Researcher: The target is an ArsR family transcriptional regulator from Alphaproteobacteria.

Target sequence: MRQAVTQEELEEAAGMFAALADPARLKILLRLGPGEMSVSDLTDALGEKLTTVSARLKVLYGARLVGRMRRGKQVFYHLADDHVMALVASAVDHACEDH

Starting minibinder: SRRAARLEIAEIYLIYLGLADRAGKEKEFNEGAREILQRFRRRLRRAESEEEFERLVEEFEREMERLLEEALAQ

Modelled complex:
């Protein structure tokens, strides 16, 4: 028996869109598209302070848009799953539509 | 479907753009990639079968790979 969308699921979805409503956070998601990156790799690539990038990753992690894993002594971030890339790609594709 | 193929093309483009960006070659890559992306969007709008959709997606990825290789060689 298939379950209807719950209020909790709607709230989680809304939280995901709220976390996406920032170009800087979108850029982090795009940077993670090809694969995982450490916080230090992201700061080097973005040219921003570690604390700024860490704060943005915290927002994305809380919204379940990214996951993280320990690899040796470092923590790496990755897109949570293929749905995140599809969501971002759809939004960017729509924004860049050529009429 | 056409919608699925369009999404796949967008995903492929962003993945390769990200790879180029990681190598410091985003500008070089994107100079050609944007034009190719728009061309494939037009071809996809004209396509009429699932076989055509699949062929366009495969061809688009080969083009992105070629452009990435060219950008990295610079």
């Amino acid at each position: 028996m298939r379950q209807a969308v719950t209020q909790e699921e709607l709230e989680e979805a809304a939280g995901m869109f709220a976390a996406l409503a920032d170009p800087a956070r979108l850029k982090i998601l795009l940077r993670l598209g090809p694969g995982e990156m450490s916080v230090s790799d992201l700061t080097d690539a973005l040219g921003e302070k570690l604390t700024t990038v860490s704060a943005r990753l915290k927002v994305l992690y809380g919204a379940r848009l990214v996951g993280r894993m320990r690899r040796g002594k470092q923590v790496f971030y990755h897109l949570a799953d293929d749905h995140v890339m599809a969501l971002v790609a759809s939004a960017v594709d729509h924004a860049c539509e050529d009429h | 479907s056409r919608r699925a193929a369009r999404l796949e093309i967008a995903e492929i483009y962003l993945i390769y753009l990200g790879l180029a960006d990681r190598a410091g070659k985003e500008k070089e890559f994107n100079e050609g990639a944007r034009e190719i992306l728009q061309r494939f969007r037009r071809r996809l709008r004209r396509a009429e079968s699932e076989e055509e959709f699949e062929r366009l997606v495969e061809e688009f990825e080969r083009e992105m790979e070629r452009l990435l290789e060219e950008a990295l060689a610079q």

Modeller: All structures and binding effects here are computed predictions, not experimental measurements.

Researcher: The first design changes binder glutamate 11 to lysine and leucine 14 to valine. Is it a stronger binder than the start?

Modeller: Yes, it is predicted to be stronger, and it becomes the parent for further changes. On the binder's first helix, Glu11 lies against target Ala86 and Ala89, whereas Lys11 rests on target Met85 and Ala86 and forms a salt bridge with Asp82. The smaller Val14 keeps leucine's contacts with target Leu30, Ala89 and Val92, while binder Tyr13 now reaches Val92. The new charge pair plausibly helps, though neither change is tested alone.

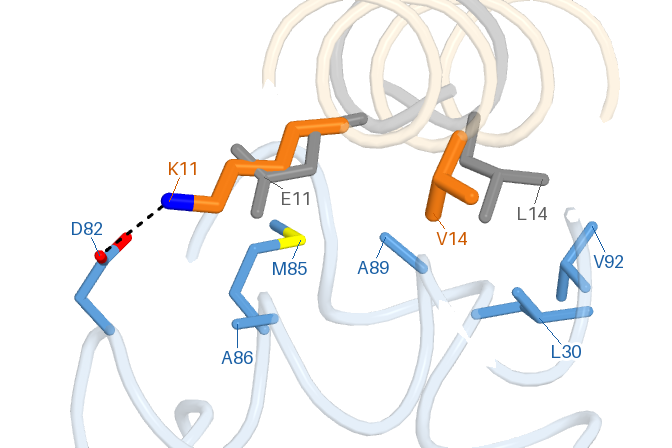
Glutamate 11 to lysine and leucine 14 to valine, with old side chains gray, new ones orange, and target Leu30, Asp82, Met85, Ala86, Ala89 and Val92 blue. Here and below, any dashes link polar atoms that lie close in one sampled model; the text follows the consensus of the predictions, so the two can differ.

Researcher: Does changing glutamate 31 to arginine and glutamate 35 to proline reduce binding?

Modeller: No, predicted binding holds, and the parent stays. Both positions lie on the binder's second helix and make no lasting target contact before or after, which may explain why even a charge reversal and a helix-straining proline matter little.

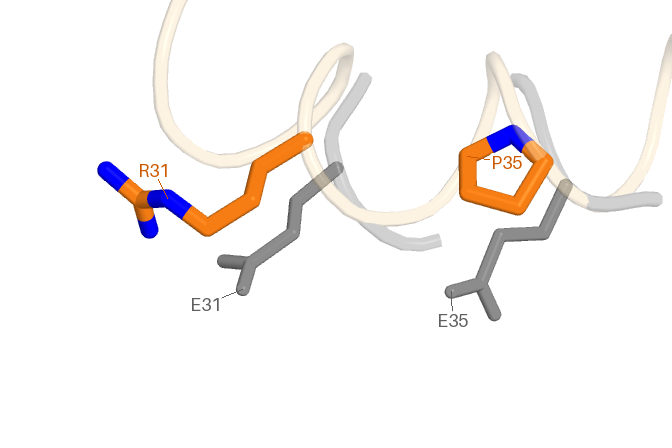
Glutamate 31 to arginine and glutamate 35 to proline, with no target residue close enough to draw.

Researcher: If we changed lysine 11 to arginine and arginine 34 to leucine, would binding suffer?

Modeller: Yes, it is predicted to suffer, so neither is kept. Arg11 still touches target Met85 but loses the Asp82 salt bridge and the Ala86 contact. Binder Leu7 and Ile15 also lose their packing on that patch. On the second helix, Leu34 settles against target Cys96, which arginine only grazes. Positive charge alone seems insufficient at position 11; lysine's shape may matter too.

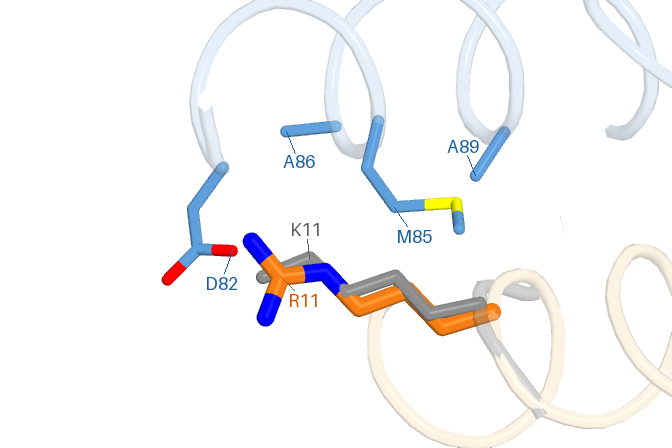
Lysine 11 to arginine, beside target Asp82, Met85, Ala86 and Ala89.

Researcher: Is binding gained or reduced with leucine 7 to histidine and arginine 41 to tyrosine?

Modeller: Greatly reduced in the prediction, and the parent stays. In the parent, Leu7 covers target Ala86, while Arg41, on the second helix, pairs with target Asp93 and hydrogen-bonds to the backbone of Asp93 and Cys96. Histidine is more polar than leucine, and tyrosine cannot supply that salt bridge. With no reliable bound structure for this design, these remain possible causes.

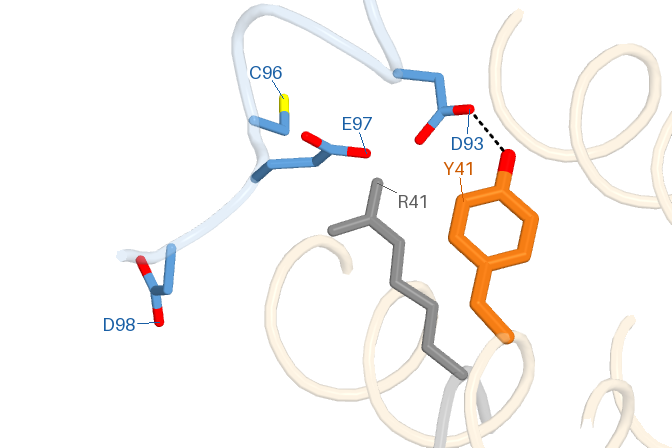
Arginine 41 to tyrosine, beside target Asp93, Cys96, Glu97 and Asp98.

Researcher: Is the design with arginine 34 to phenylalanine and arginine 41 to glutamate stronger than the parent?

Modeller: No, it is predicted to be far weaker and is dropped. Its placement on the target is too uncertain to read contacts from. Glu41 would put a negative charge where arginine pairs with target Asp93, so repulsion is plausible, but the bulky Phe34 could also contribute.

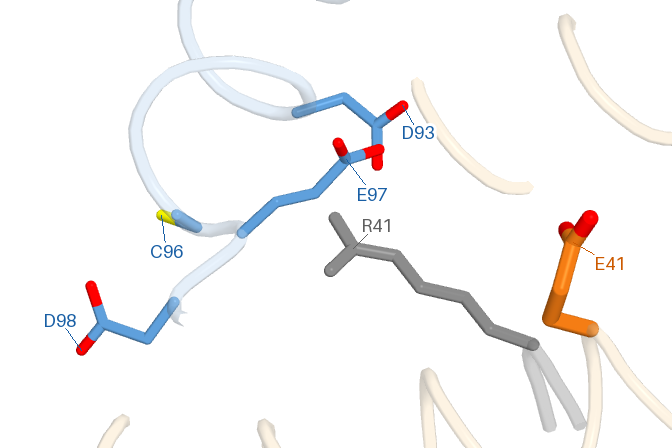
Arginine 41 to glutamate, beside target Asp93, Cys96, Glu97 and Asp98.

Researcher: Does changing alanine 10 to valine and lysine 11 to glutamate reduce binding?

Modeller: Yes, predicted binding falls sharply, so the parent stays. No dependable complex emerges. In the parent, Ala10 fits against target Ala89 and Asp93, where a branched valine may be crowded. Restoring Glu11 also removes the positive partner of target Asp82. The two effects cannot be separated.

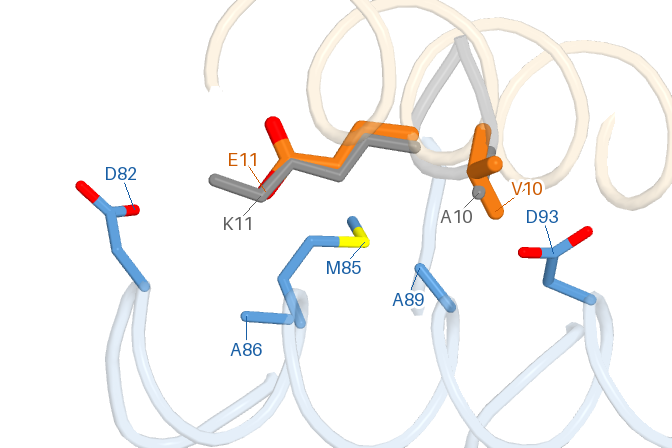
Alanine 10 to valine and lysine 11 to glutamate, beside target Asp82, Met85, Ala86, Ala89 and Asp93.

Researcher: Would binding suffer with isoleucine 9 to valine and lysine 11 to methionine?

Modeller: Yes, modelled binding suffers, and both are discarded. Binder position 9 has no persistent target contact with either residue. Met11 lies across target Met85, Ala86 and Ala89 but has no charge to offer Asp82. This suggests that nonpolar packing here does not replace the salt bridge.

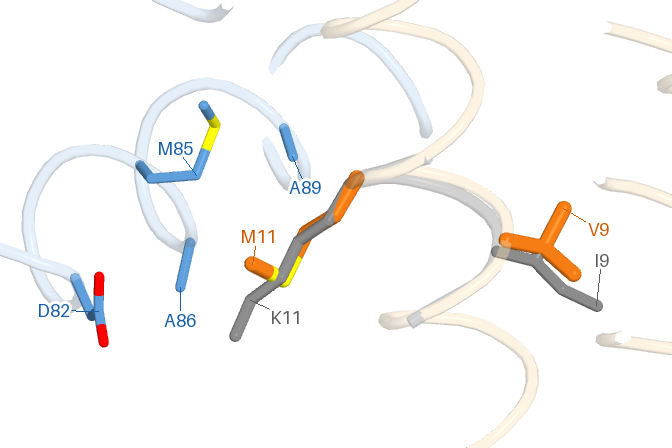
Isoleucine 9 to valine and lysine 11 to methionine, with target Asp82, Met85, Ala86 and Ala89.

Researcher: Is binding gained or reduced with tyrosine 13 to methionine and arginine 41 to glutamate?

Modeller: Reduced, according to the prediction, so the parent stays. Met13 only brushes target Val92, which tyrosine rests against, and Glu41 replaces the salt bridge to target Asp93 with a close pair of like charges. Binder Val14 also shifts from target Leu30 toward Met85 and Val88. Both designs containing Glu41 fare poorly, consistent with repulsion, although each carries a second change.

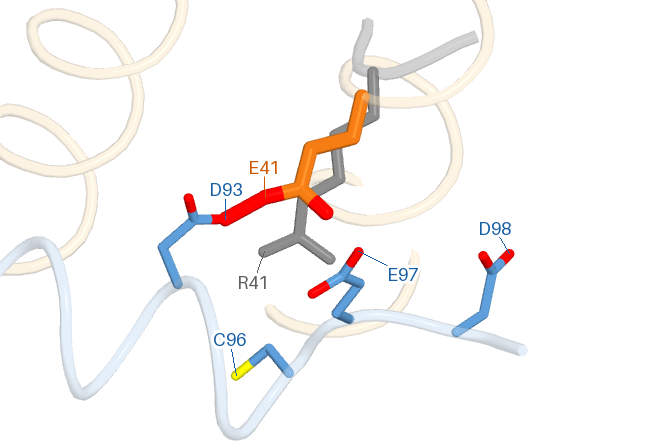
Arginine 41 to glutamate, near target Asp93, Cys96, Glu97 and Asp98.

Researcher: Do isoleucine 15 to valine and arginine 22 to alanine make a stronger binder?

Modeller: No, a weaker one is predicted, and it is set aside. On the first helix, Arg22 hydrogen-bonds to the backbone of target Arg31 and Gly35 and lies along Pro34 and Met37. Ala22 merely touches target Arg31. Position 15 trades target Met85 for Pro34. Losing arginine's reach and hydrogen bonds is a likely cost, though Val15 may share the blame.

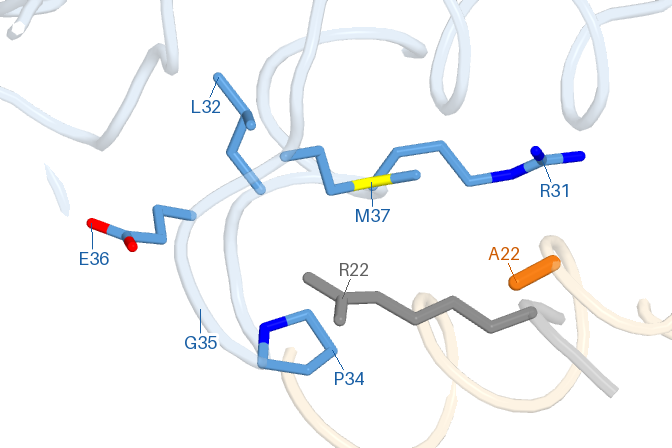
Arginine 22 to alanine, beside target Arg31, Pro34, Gly35 and Met37.

Researcher: Does changing leucine 19 to glutamate and aspartate 21 to leucine reduce binding?

Modeller: No, it increases predicted binding, and this becomes the parent. Glu19 keeps leucine's contact with target Pro34. Leu21 gives up aspartate's salt bridge to target Arg31 but nestles against both Leu30 and Arg31. Elsewhere, binder Gln38 gains a hydrogen bond to target Asp98, and binder Glu26 loses its salt bridge to target Lys27. Covering nonpolar surface may outweigh those charge pairs, which often contribute little when exposed to water.

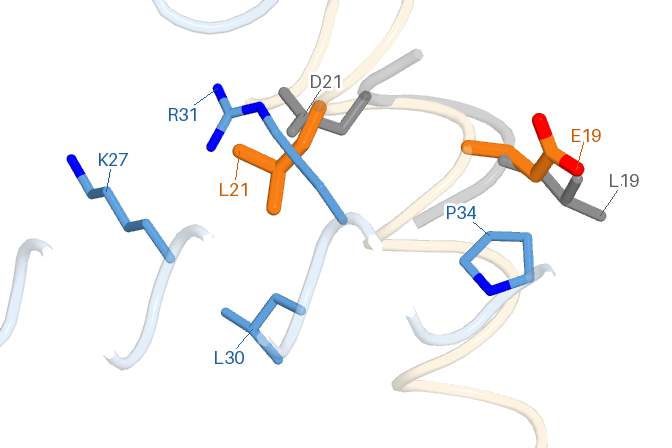
Leucine 19 to glutamate and aspartate 21 to leucine, beside target Lys27, Leu30, Arg31 and Pro34.

Researcher: If we changed lysine 11 to tryptophan and leucine 21 to aspartate, would binding suffer?

Modeller: Yes, severely in the prediction, so the parent stays. The binder has no trustworthy placement. Tryptophan cannot pair with target Asp82, and Asp21 would probably give up the contact with target Leu30. Since earlier parents accommodate Asp21, the large ring at position 11 is the likelier cause.

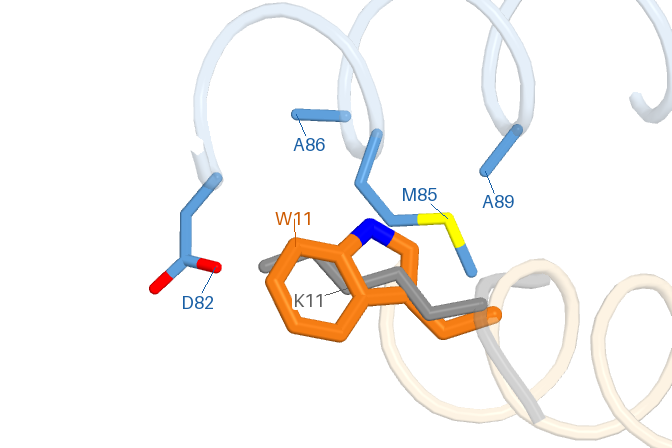
Lysine 11 to tryptophan, beside target Asp82, Met85, Ala86 and Ala89.

Researcher: Is binding gained or reduced with leucine 7 to serine and arginine 22 to tyrosine?

Modeller: Predicted binding is much reduced, and neither is kept. The bound arrangement is uncertain, so only the parent's contacts offer clues. Small, polar serine is poorly suited to covering target Ala86, and tyrosine is unlikely to reproduce arginine's hydrogen bonds to the backbone of target Arg31 and Gly35.

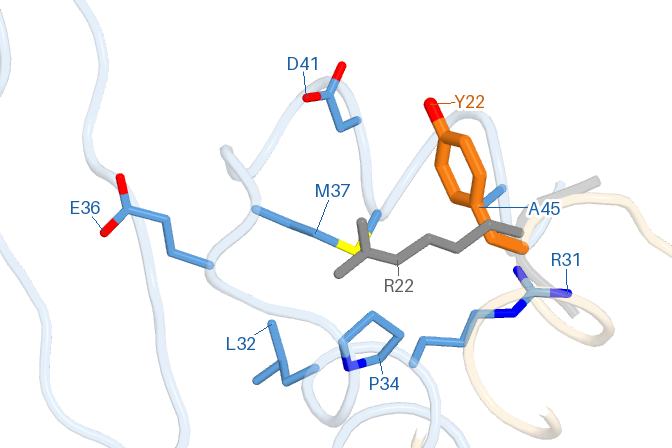
Arginine 22 to tyrosine, beside target Arg31, Pro34, Glu36 and Met37.

Researcher: Is the design with glutamate 19 to tyrosine and leucine 21 to methionine stronger than the parent?

Modeller: Yes, it is computed to be stronger and becomes the parent. Tyr19 stays on target Pro34, and aromatic rings often sit well against proline. The longer, flexible Met21 retains target Leu30 and Arg31 and also reaches Lys27; lysine and arginine both have hydrocarbon stems that can support such packing. Either change could account for the gain.

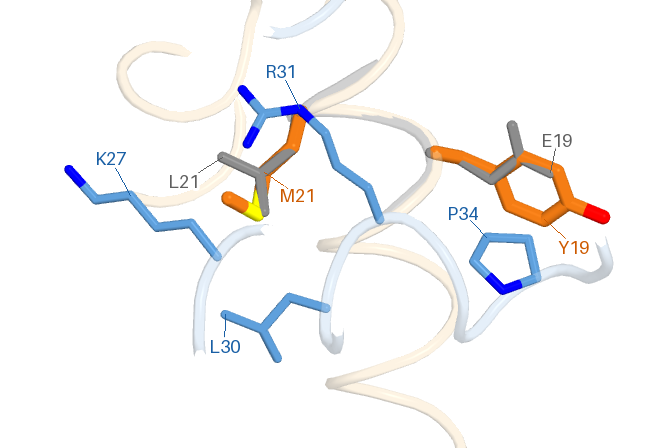
Glutamate 19 to tyrosine and leucine 21 to methionine, beside target Lys27, Leu30, Arg31 and Pro34.

Researcher: Does changing glycine 32 to leucine and glutamate 35 to proline reduce binding?

Modeller: No, modelled binding holds, and the parent is retained. Neither second-helix position engages the target consistently, before or after. Binder Arg22 loses its packing against target Arg31, apparently at little cost.

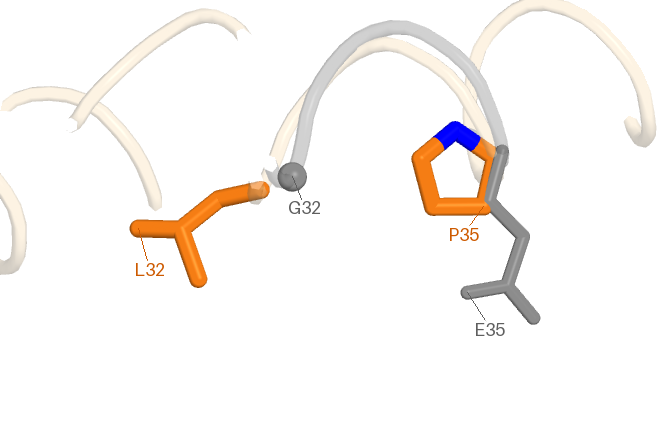
Glycine 32 to leucine and glutamate 35 to proline, with no target residue near enough to show.

Researcher: Would binding suffer with arginine 3 to alanine and leucine 37 to lysine?

Modeller: No, it is expected to hold steady, and the parent stays. Position 3 has no stable target contact either way, and Lys37 just skims target Cys96, which leucine does not engage. Binder Val14 loses target Val92, and Arg41 loses its hydrogen bond to target Cys96. The contacts do not explain why those losses are tolerated.

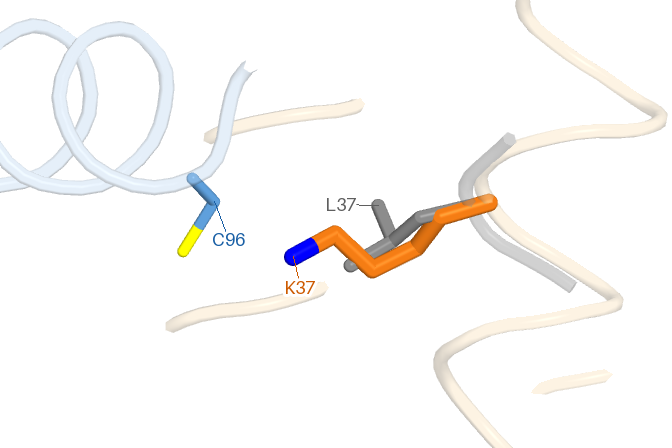
Leucine 37 to lysine, beside target Cys96.

Researcher: Is binding gained or reduced with tyrosine 19 to valine and arginine 22 to glutamine?

Modeller: Sharply reduced in the prediction, so both are dropped. Val19 still meets target Pro34, though with a smaller side chain. Gln22 keeps only target Met37, losing the packing on Arg31 and Pro34 and the backbone hydrogen bonds to Arg31 and Gly35. A new backbone hydrogen bond between binder Met21 and target Arg31 apparently fails to compensate. This again points to Arg22, without isolating it.

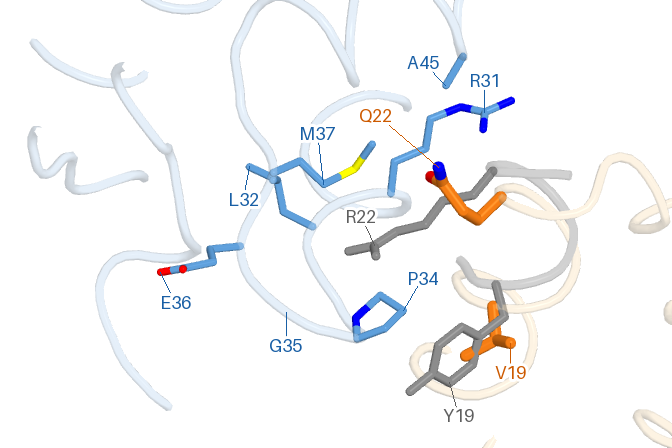
Tyrosine 19 to valine and arginine 22 to glutamine, beside target Arg31, Pro34, Gly35 and Met37.

Researcher: Which design is best overall?

Modeller: The one carrying Lys11, Val14, Tyr19 and Met21. It is predicted to bind far better than the start, with a confidently modelled interface.

Final sequence: SRRAARLEIAKIYVIYLGYAMRAGKEKEFNEGAREILQRFRRRLRRAESEEEFERLVEEFEREMERLLEEALAQ

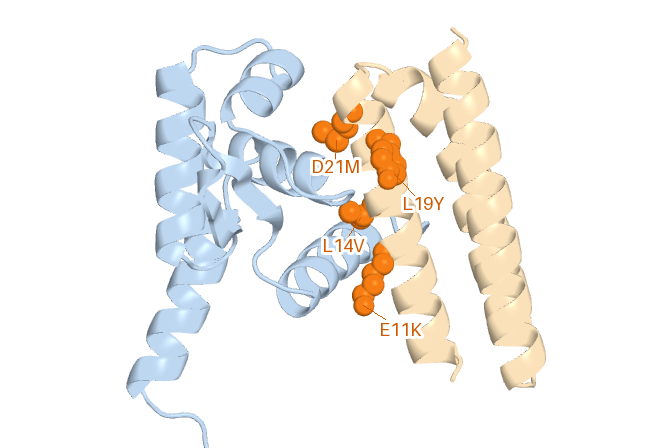
The whole final complex, with the target pale blue, the binder pale orange and side chains that differ from the start as orange spheres.

Researcher: What does this target want from a binder?

Modeller: The predictions favor a first helix that covers nonpolar surface, with well-placed positive charges around it. Since changes come in pairs, individual preferences are inferences. Binder Leu7, a small Ala10, Tyr13 and Val14 together cover target Leu30, Ala86, Ala89 and Val92. Further along, Ile15 and an aromatic Tyr19 meet target Pro34, and a long nonpolar Met21 spans target Lys27, Leu30 and Arg31.

For charge, they favor lysine at binder position 11 for target Asp82, arginine at 22 for the target backbone at Arg31 and Gly35, and arginine at 41 for target Asp93. Binder Arg6, never varied, also pairs with target Asp93 and Glu97. Every design that replaces Lys11, Arg22 or Arg41 is predicted to bind worse, so avoid losing them, and be wary of polar residues at 7 or extra bulk at 10. The changes at binder positions 3, 31, 32, 35 and 37, which have little or no target contact, bring no predicted gain.